# Designing a nanobody against a flavodoxin-like domain

The target was a flavodoxin-like domain-containing protein from a Bacillota bacterium, and the sequence used may represent just one domain of it.

Target sequence: MRVLIMHSSEGKTTDLAQALQRSFEKEGSRTDLVSASASGSTPVSSAPYDLVCLVSSFSGLFKPKVPVEIDSILKRCTRLEGKKGAAFVPAKMGSTKALKVLMGLMEKQGVIVDYFSTLGSEADTQTAAKRLARSAR

The binder was a 118-residue nanobody (VHH). Numbering runs sequentially along each chain and follows no antibody scheme.

Starting nanobody: QVKLEESGGGLVQAGGSLRLSCAASGRTFSDYRMGWFRQTPGKERELVAAISFVTDYAHYADSVKGRFTISRDNAKSTVYLQMNSLKPEDTAVYYCAAMDMGSDYDYWGPGTQVTVSS

Predicted starting complex, target first:
Amino acid sequence: MRVLIMHSSEGKTTDLAQALQRSFEKEGSRTDLVSASASGSTPVSSAPYDLVCLVSSFSGLFKPKVPVEIDSILKRCTRLEGKKGAAFVPAKMGSTKALKVLMGLMEKQGVIVDYFSTLGSEADTQTAAKRLARSAR
Amino acid sequence: QVKLEESGGGLVQAGGSLRLSCAASGRTFSDYRMGWFRQTPGKERELVAAISFVTDYAHYADSVKGRFTISRDNAKSTVYLQMNSLKPEDTAVYYCAAMDMGSDYDYWGPGTQVTVSS
Repeated sequence: MRVLIMHSSEGKTTDLAQALQRSFEKEGSRTDLVSASASGSTPVSSAPYDLVCLVSSFSGLFKPKVPVEIDSILKRCTRLEGKKGAAFVPAKMGSTKALKVLMGLMEKQGVIVDYFSTLGSEADTQTAAKRLARSAR
Repeated sequence: QVKLEESGGGLVQAGGSLRLSCAASGRTFSDYRMGWFRQTPGKERELVAAISFVTDYAHYADSVKGRFTISRDNAKSTVYLQMNSLKPEDTAVYYCAAMDMGSDYDYWGPGTQVTVSS
């Protein structure tokens, strides 16, 4: 399975995205990791990938917001219509609502989000990667 | 936890329509991703349609695209499957299912039979 992992640039979120990448590769997937940093934003094609993952930080408790860079990279990413996707945010208060916000942004681009979870640790990334690798078979 | 119960199945002639309903009871219906599955004897269950819990975005199996429509009414805690232009190949037991965060579809209704005669 080929997996694209796009992530917001906050340090803890970057660490979680890297852990998710390692966990997918441990399951036999090939991965590319892309930071959503706005500077010099090269278009990203999802066409070569079987799965697109978003790992995003968020702010706010009751009306959480994801960084604008996540919306921006999703709009620059091509061939997303009908692509299988997964959504992740760090495990903390507000995570459930933040996941819903992130999934909504992905779905606006036509992504089929079939997995969503919080990530509190590397163990959570291992659980997600195992489930997603099993589903792709 | 959520409990699911399907209704609206039955016998219909080819080209006809049926509307399935799935009543959900329990906490926070809006926090579950909902789907419809179907199964014929001797085959594995297959996903027919799934709907986001936040947006009305929906996903369909290729075999039903353009004919079936999934929808939800959060105020009534109900998910619907409108099935149009039914074919004998659509004959199956239809199951409503719910998925919580970080898990598979772990909650299932007992199923409702749909039979499409030629």

The site on the target included a helix bearing L99, K100, M103 and E107, a loop from G110 to D114, and a strand from Y115 to T118, with R131 on another helix. All structures and binding changes described here were predicted by a computational model; none was observed experimentally. Each design carried one replacement in the nanobody and was compared with the incumbent, the best design up to that point.

## Design 1: Y57P

Y57P was expected to be a weaker binder than the starting nanobody. In CDR2, Y57 had rested against target E107, whereas the proline variant could not be placed reliably. Proline has little reach and restricts the backbone, and either property may have mattered.

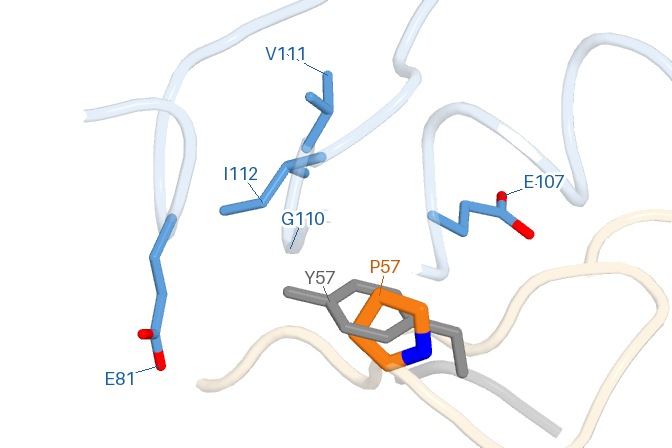
Y57P near target E107 and G110 to I112, with the old side chain in gray, the new one in orange and target residues in blue. Throughout, dashed lines are the polar contacts of just the one model drawn; the description keeps to bonds found in a majority of the models.

## Design 2: F53S

The calculation disfavored F53S. The ring of F53, in CDR2, had lain against target K100, M103 and F116, and with serine the binding arrangement became uncertain. A small polar side chain probably left this largely nonpolar patch poorly covered.

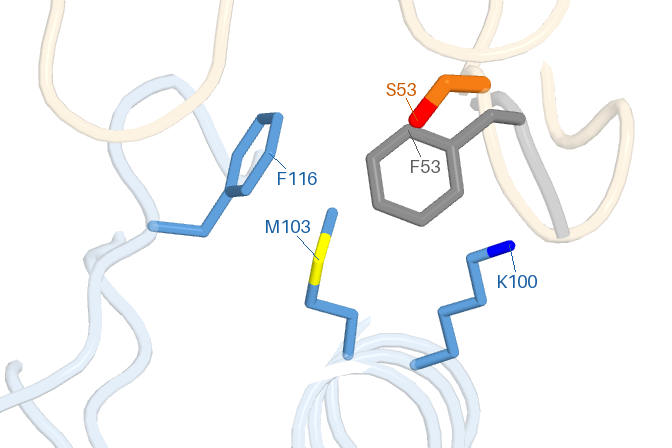
F53S with target K100, M103 and F116.

## Design 3: F53L

F53L left predicted binding about the same, and the incumbent stayed. Leucine kept the contacts with target M103 and F116, though not with K100. This suggested that the position needed hydrophobic bulk but could do without an aromatic ring.

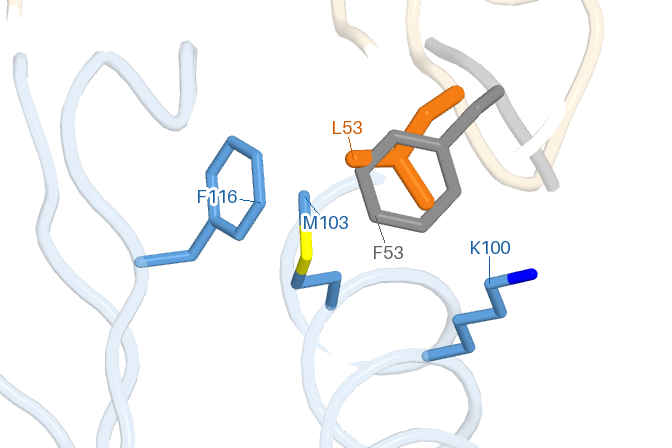
F53L beside target K100, M103 and F116.

## Design 4: D31Y

With D31Y, the nanobody was expected to bind more weakly. D31 in CDR1 had formed a salt bridge with target K100, and the variant had no dependable binding geometry. Neutral tyrosine could not supply that charge pairing, a likely reason for the loss.

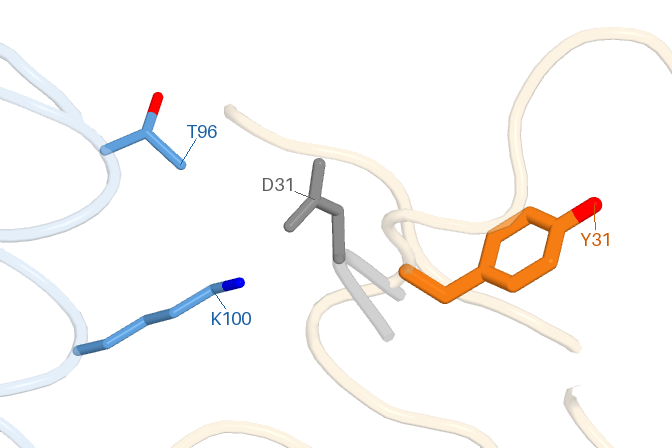
D31Y near target T96 and K100, with the variant laid onto the earlier design's pose.

## Design 5: G102Y

G102Y was disfavored by the calculation. G102 in CDR3 had made a backbone-to-backbone hydrogen bond with target F116, but the model could not settle on a complex for the tyrosine variant. Such a bond brings two main chains close together, which may have left no room for a side chain.

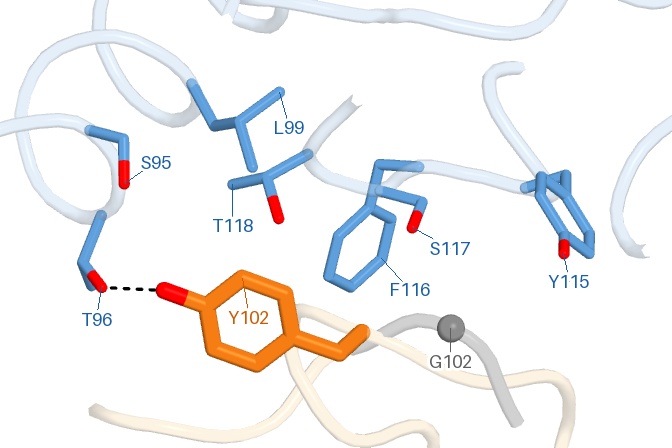
G102Y with target residues including L99, Y115, F116 and S117.

## Design 6: S103A

Weaker binding was predicted for S103A. S103 in CDR3 had only grazed target R131, yet removing its hydroxyl left the nanobody's placement in doubt. So faint a contact did not explain the result.

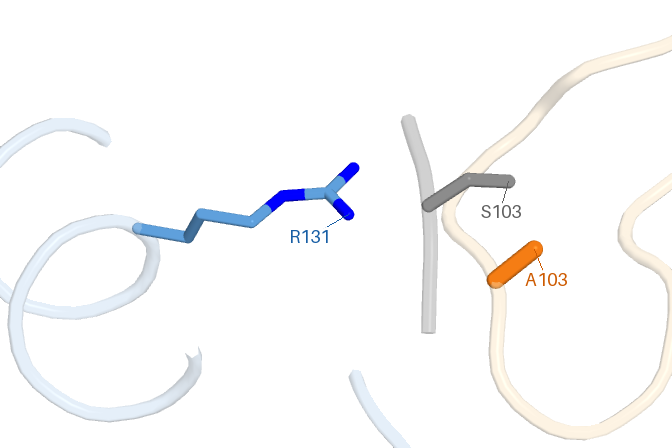
S103A near target R131.

## Design 7: S103H

The calculation disfavored S103H. Histidine offered a larger polar group where serine had brushed target R131, but gave no trustworthy complex. Since shrinking and enlarging the residue both hurt, serine may have been supporting the shape of CDR3.

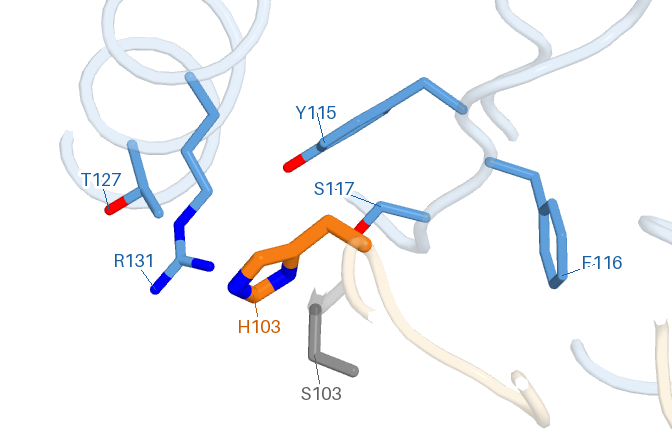
S103H with target Y115, F116, S117, T127 and R131.

## Design 8: S52R

S52R was expected to be a weaker binder. S52 in CDR2 had hydrogen-bonded to target E107. Arginine can pair with glutamate in principle, but no convincing arrangement emerged, perhaps because a long side chain could not fit where serine sat.

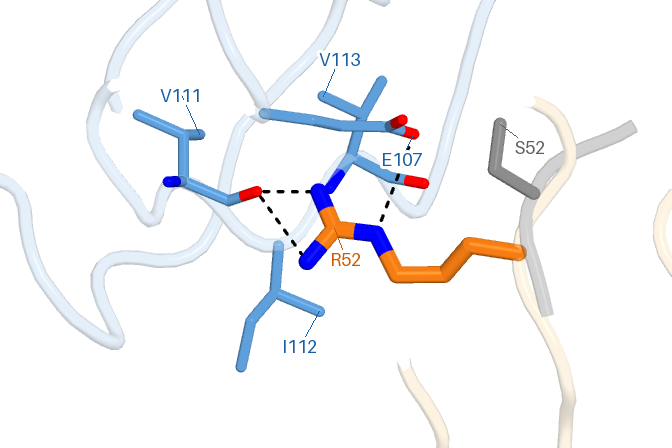
S52R near target E107, V111, I112 and V113.

## Design 9: M99Q

M99Q was strongly favored by the calculation and became the incumbent. M99 in CDR3 had leaned on target F116. Glutamine kept that contact and added a hydrogen bond to the backbone of target D114. Elsewhere, binder V54 gained contact with target M103, while binder R33 lost its hydrogen bond to the backbone of target V113.

Glutamine is similar to methionine in length but ends in an amide. The gain plausibly came from satisfying a polar backbone group while still covering the neighboring aromatic ring.

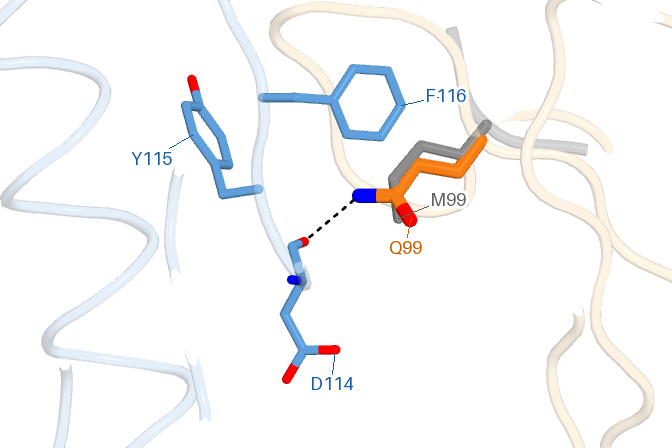
M99Q with target D114, Y115 and F116.

## Design 10: S52M

Against the new incumbent, S52M was expected to be a much weaker binder. Methionine could not reproduce serine's hydrogen bond to target E107, and the complex was poorly defined. Together with S52R, this pointed to a need for a small hydrogen-bonding side chain.

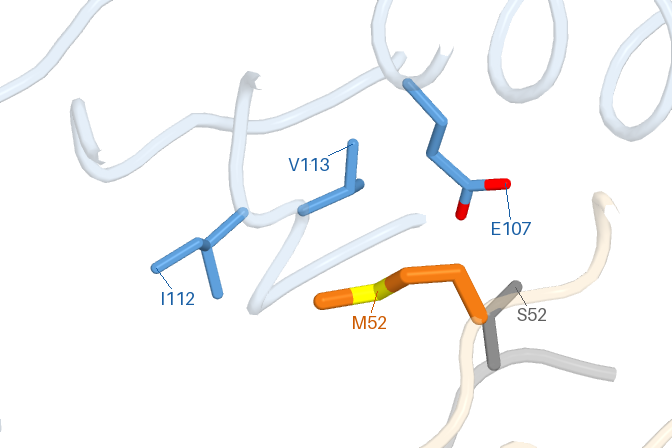
S52M near target E107, I112 and V113.

## Design 11: H59L

The calculation strongly disfavored H59L. Leucine at this CDR2 position touched target I112, as histidine had, but contacts changed elsewhere. Binder R33 regained its bond to the target V113 backbone while losing a salt bridge with target D114. Binder V54 lost contact with target M103, and binder T55 lost its hydrogen bond to target E107. Histidine may therefore have helped align the wider interface.

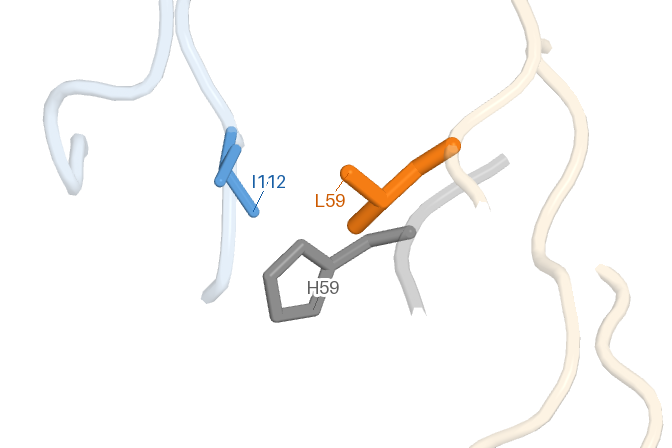
H59L beside target I112.

## Design 12: S103V

S103V was predicted to bind far more weakly. In the incumbent, S103 had made only marginal contact with target Y115 and R131, and the valine variant could not be positioned with confidence. As with alanine and histidine, a disturbed loop was possible, but the contacts offered no explanation.

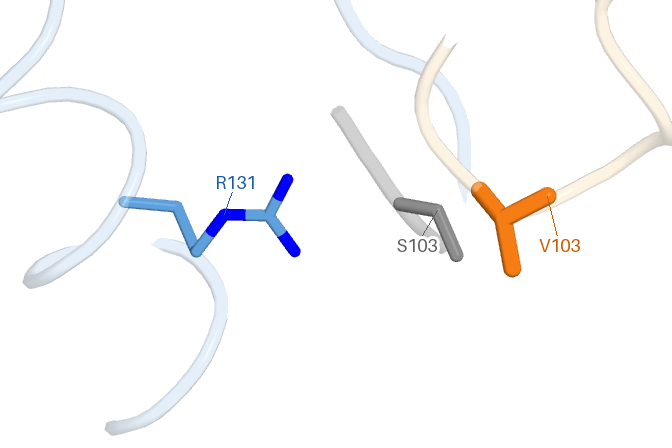
S103V near target R131.

## Design 13: T55R

T55R was disfavored by the calculation. T55 in CDR2 had both nestled against target E107 and hydrogen-bonded to it, whereas arginine made no lasting contact with the target. Binder V54 also lost hold of target K100 and M103. In exchange, binder R33 recovered its bond to the target V113 backbone and binder Y57 reached target K108. As at position 52, a short hydroxyl side chain seemed to suit E107 better than a long, positively charged one.

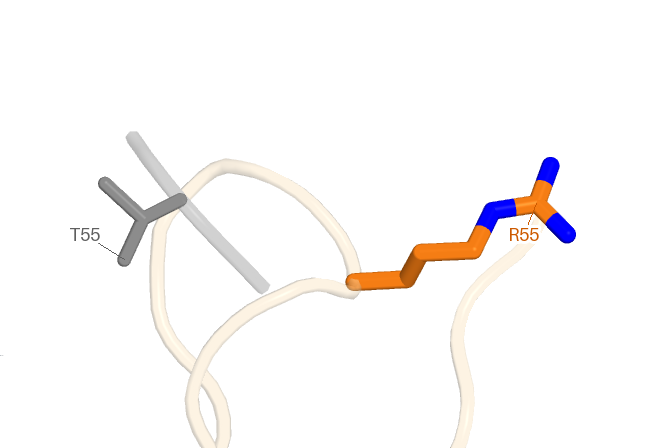
T55R with the old binder laid onto the new pose, where no target residue is close enough to be drawn.

## Design 14: G102S

A much weaker binder was expected from G102S. Where glycine had bonded to the backbone of target F116, even serine left the mode of binding unresolved. Taken with G102Y, this suggested that the position needed either glycine's lack of a side chain or its unusual backbone freedom.

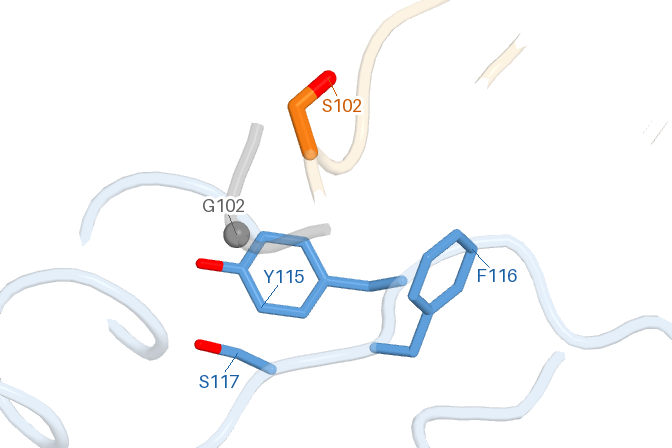
G102S with target Y115, F116 and S117.

## Design 15: F53L

Made this time alongside Q99, F53L was favored by the calculation and joined M99Q in the incumbent. Leucine met target K100, M103 and F116, just as phenylalanine had, and binder R33 regained its hydrogen bond to the target V113 backbone. The smaller hydrophobic side chain may have let the interface settle more closely. Because the same replacement had been neutral in the starting nanobody, its value appeared to depend on the residue at binder position 99.

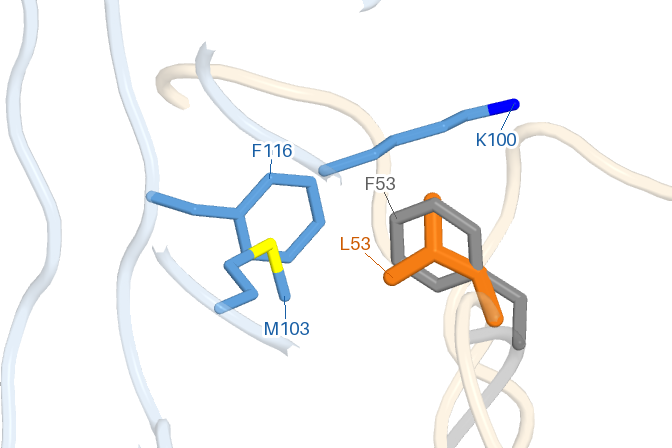
F53L against target K100, M103 and F116.

## Design 16: Y57M

Y57M was expected to be a stronger binder and was carried forward. In the incumbent, Y57 had contacted target E107, G110 and I112 and hydrogen-bonded to the G110 backbone. Methionine gave up that bond, kept the other contacts and also reached target V111. Its long, flexible side chain probably followed the target loop better than tyrosine's rigid ring, something proline could not have done.

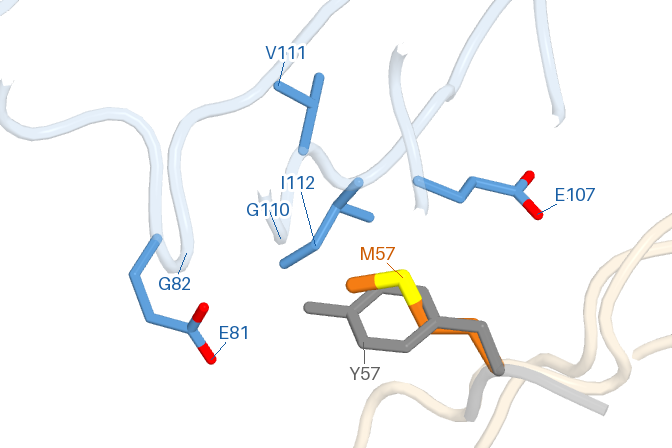
Y57M with target residues including E107, G110, V111 and I112.

## The resulting nanobody

The best design combined F53L, Y57M and M99Q. It was expected to be a much stronger binder than the starting nanobody, and its interface was modelled with confidence.

Final nanobody: QVKLEESGGGLVQAGGSLRLSCAASGRTFSDYRMGWFRQTPGKERELVAAISLVTDMAHYADSVKGRFTISRDNAKSTVYLQMNSLKPEDTAVYYCAAQDMGSDYDYWGPGTQVTVSS

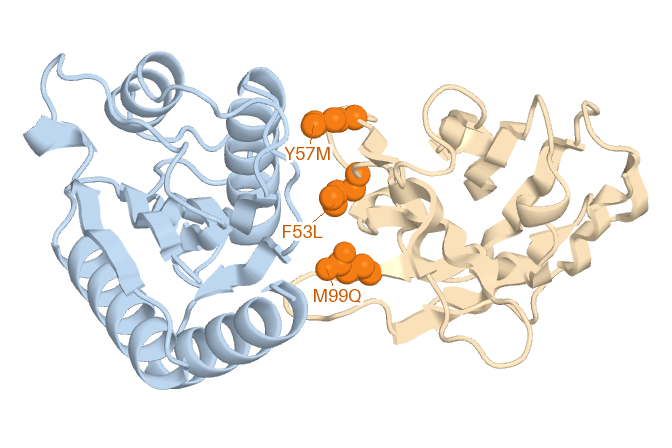
The whole final complex, with the target in pale blue, the binder in pale orange and the side chains that differ from the start as orange spheres.

## What this target wants from a binder

The predictions favored hydrophobic cover for the target's nonpolar surface. Binder L53 lay against target M103 and F116, and flexible binder M57 lay along target G110 to I112. Binder V54 and M101, neither of them varied, added contact with target K100 and M103 and with target L99 and F116, respectively.

Around that surface, the predictions favored closely fitted polar partners: an acid at binder position 31 for target K100, and short hydroxyl side chains at binder positions 52 and 55 for target E107. The target backbone was engaged by binder Q99 at D114, binder G102 at Y115 and F116, and binder R33 at V113. Binder R33 and D104, also never varied, formed salt bridges with target D114 and R131, respectively.

The calculation disfavored long side chains at binder positions 52 and 55, tyrosine at 31, serine at 53, proline at 57, and both side chains tried at 102. It also favored keeping binder H59 and S103, even though their direct contacts gave little sign of their importance.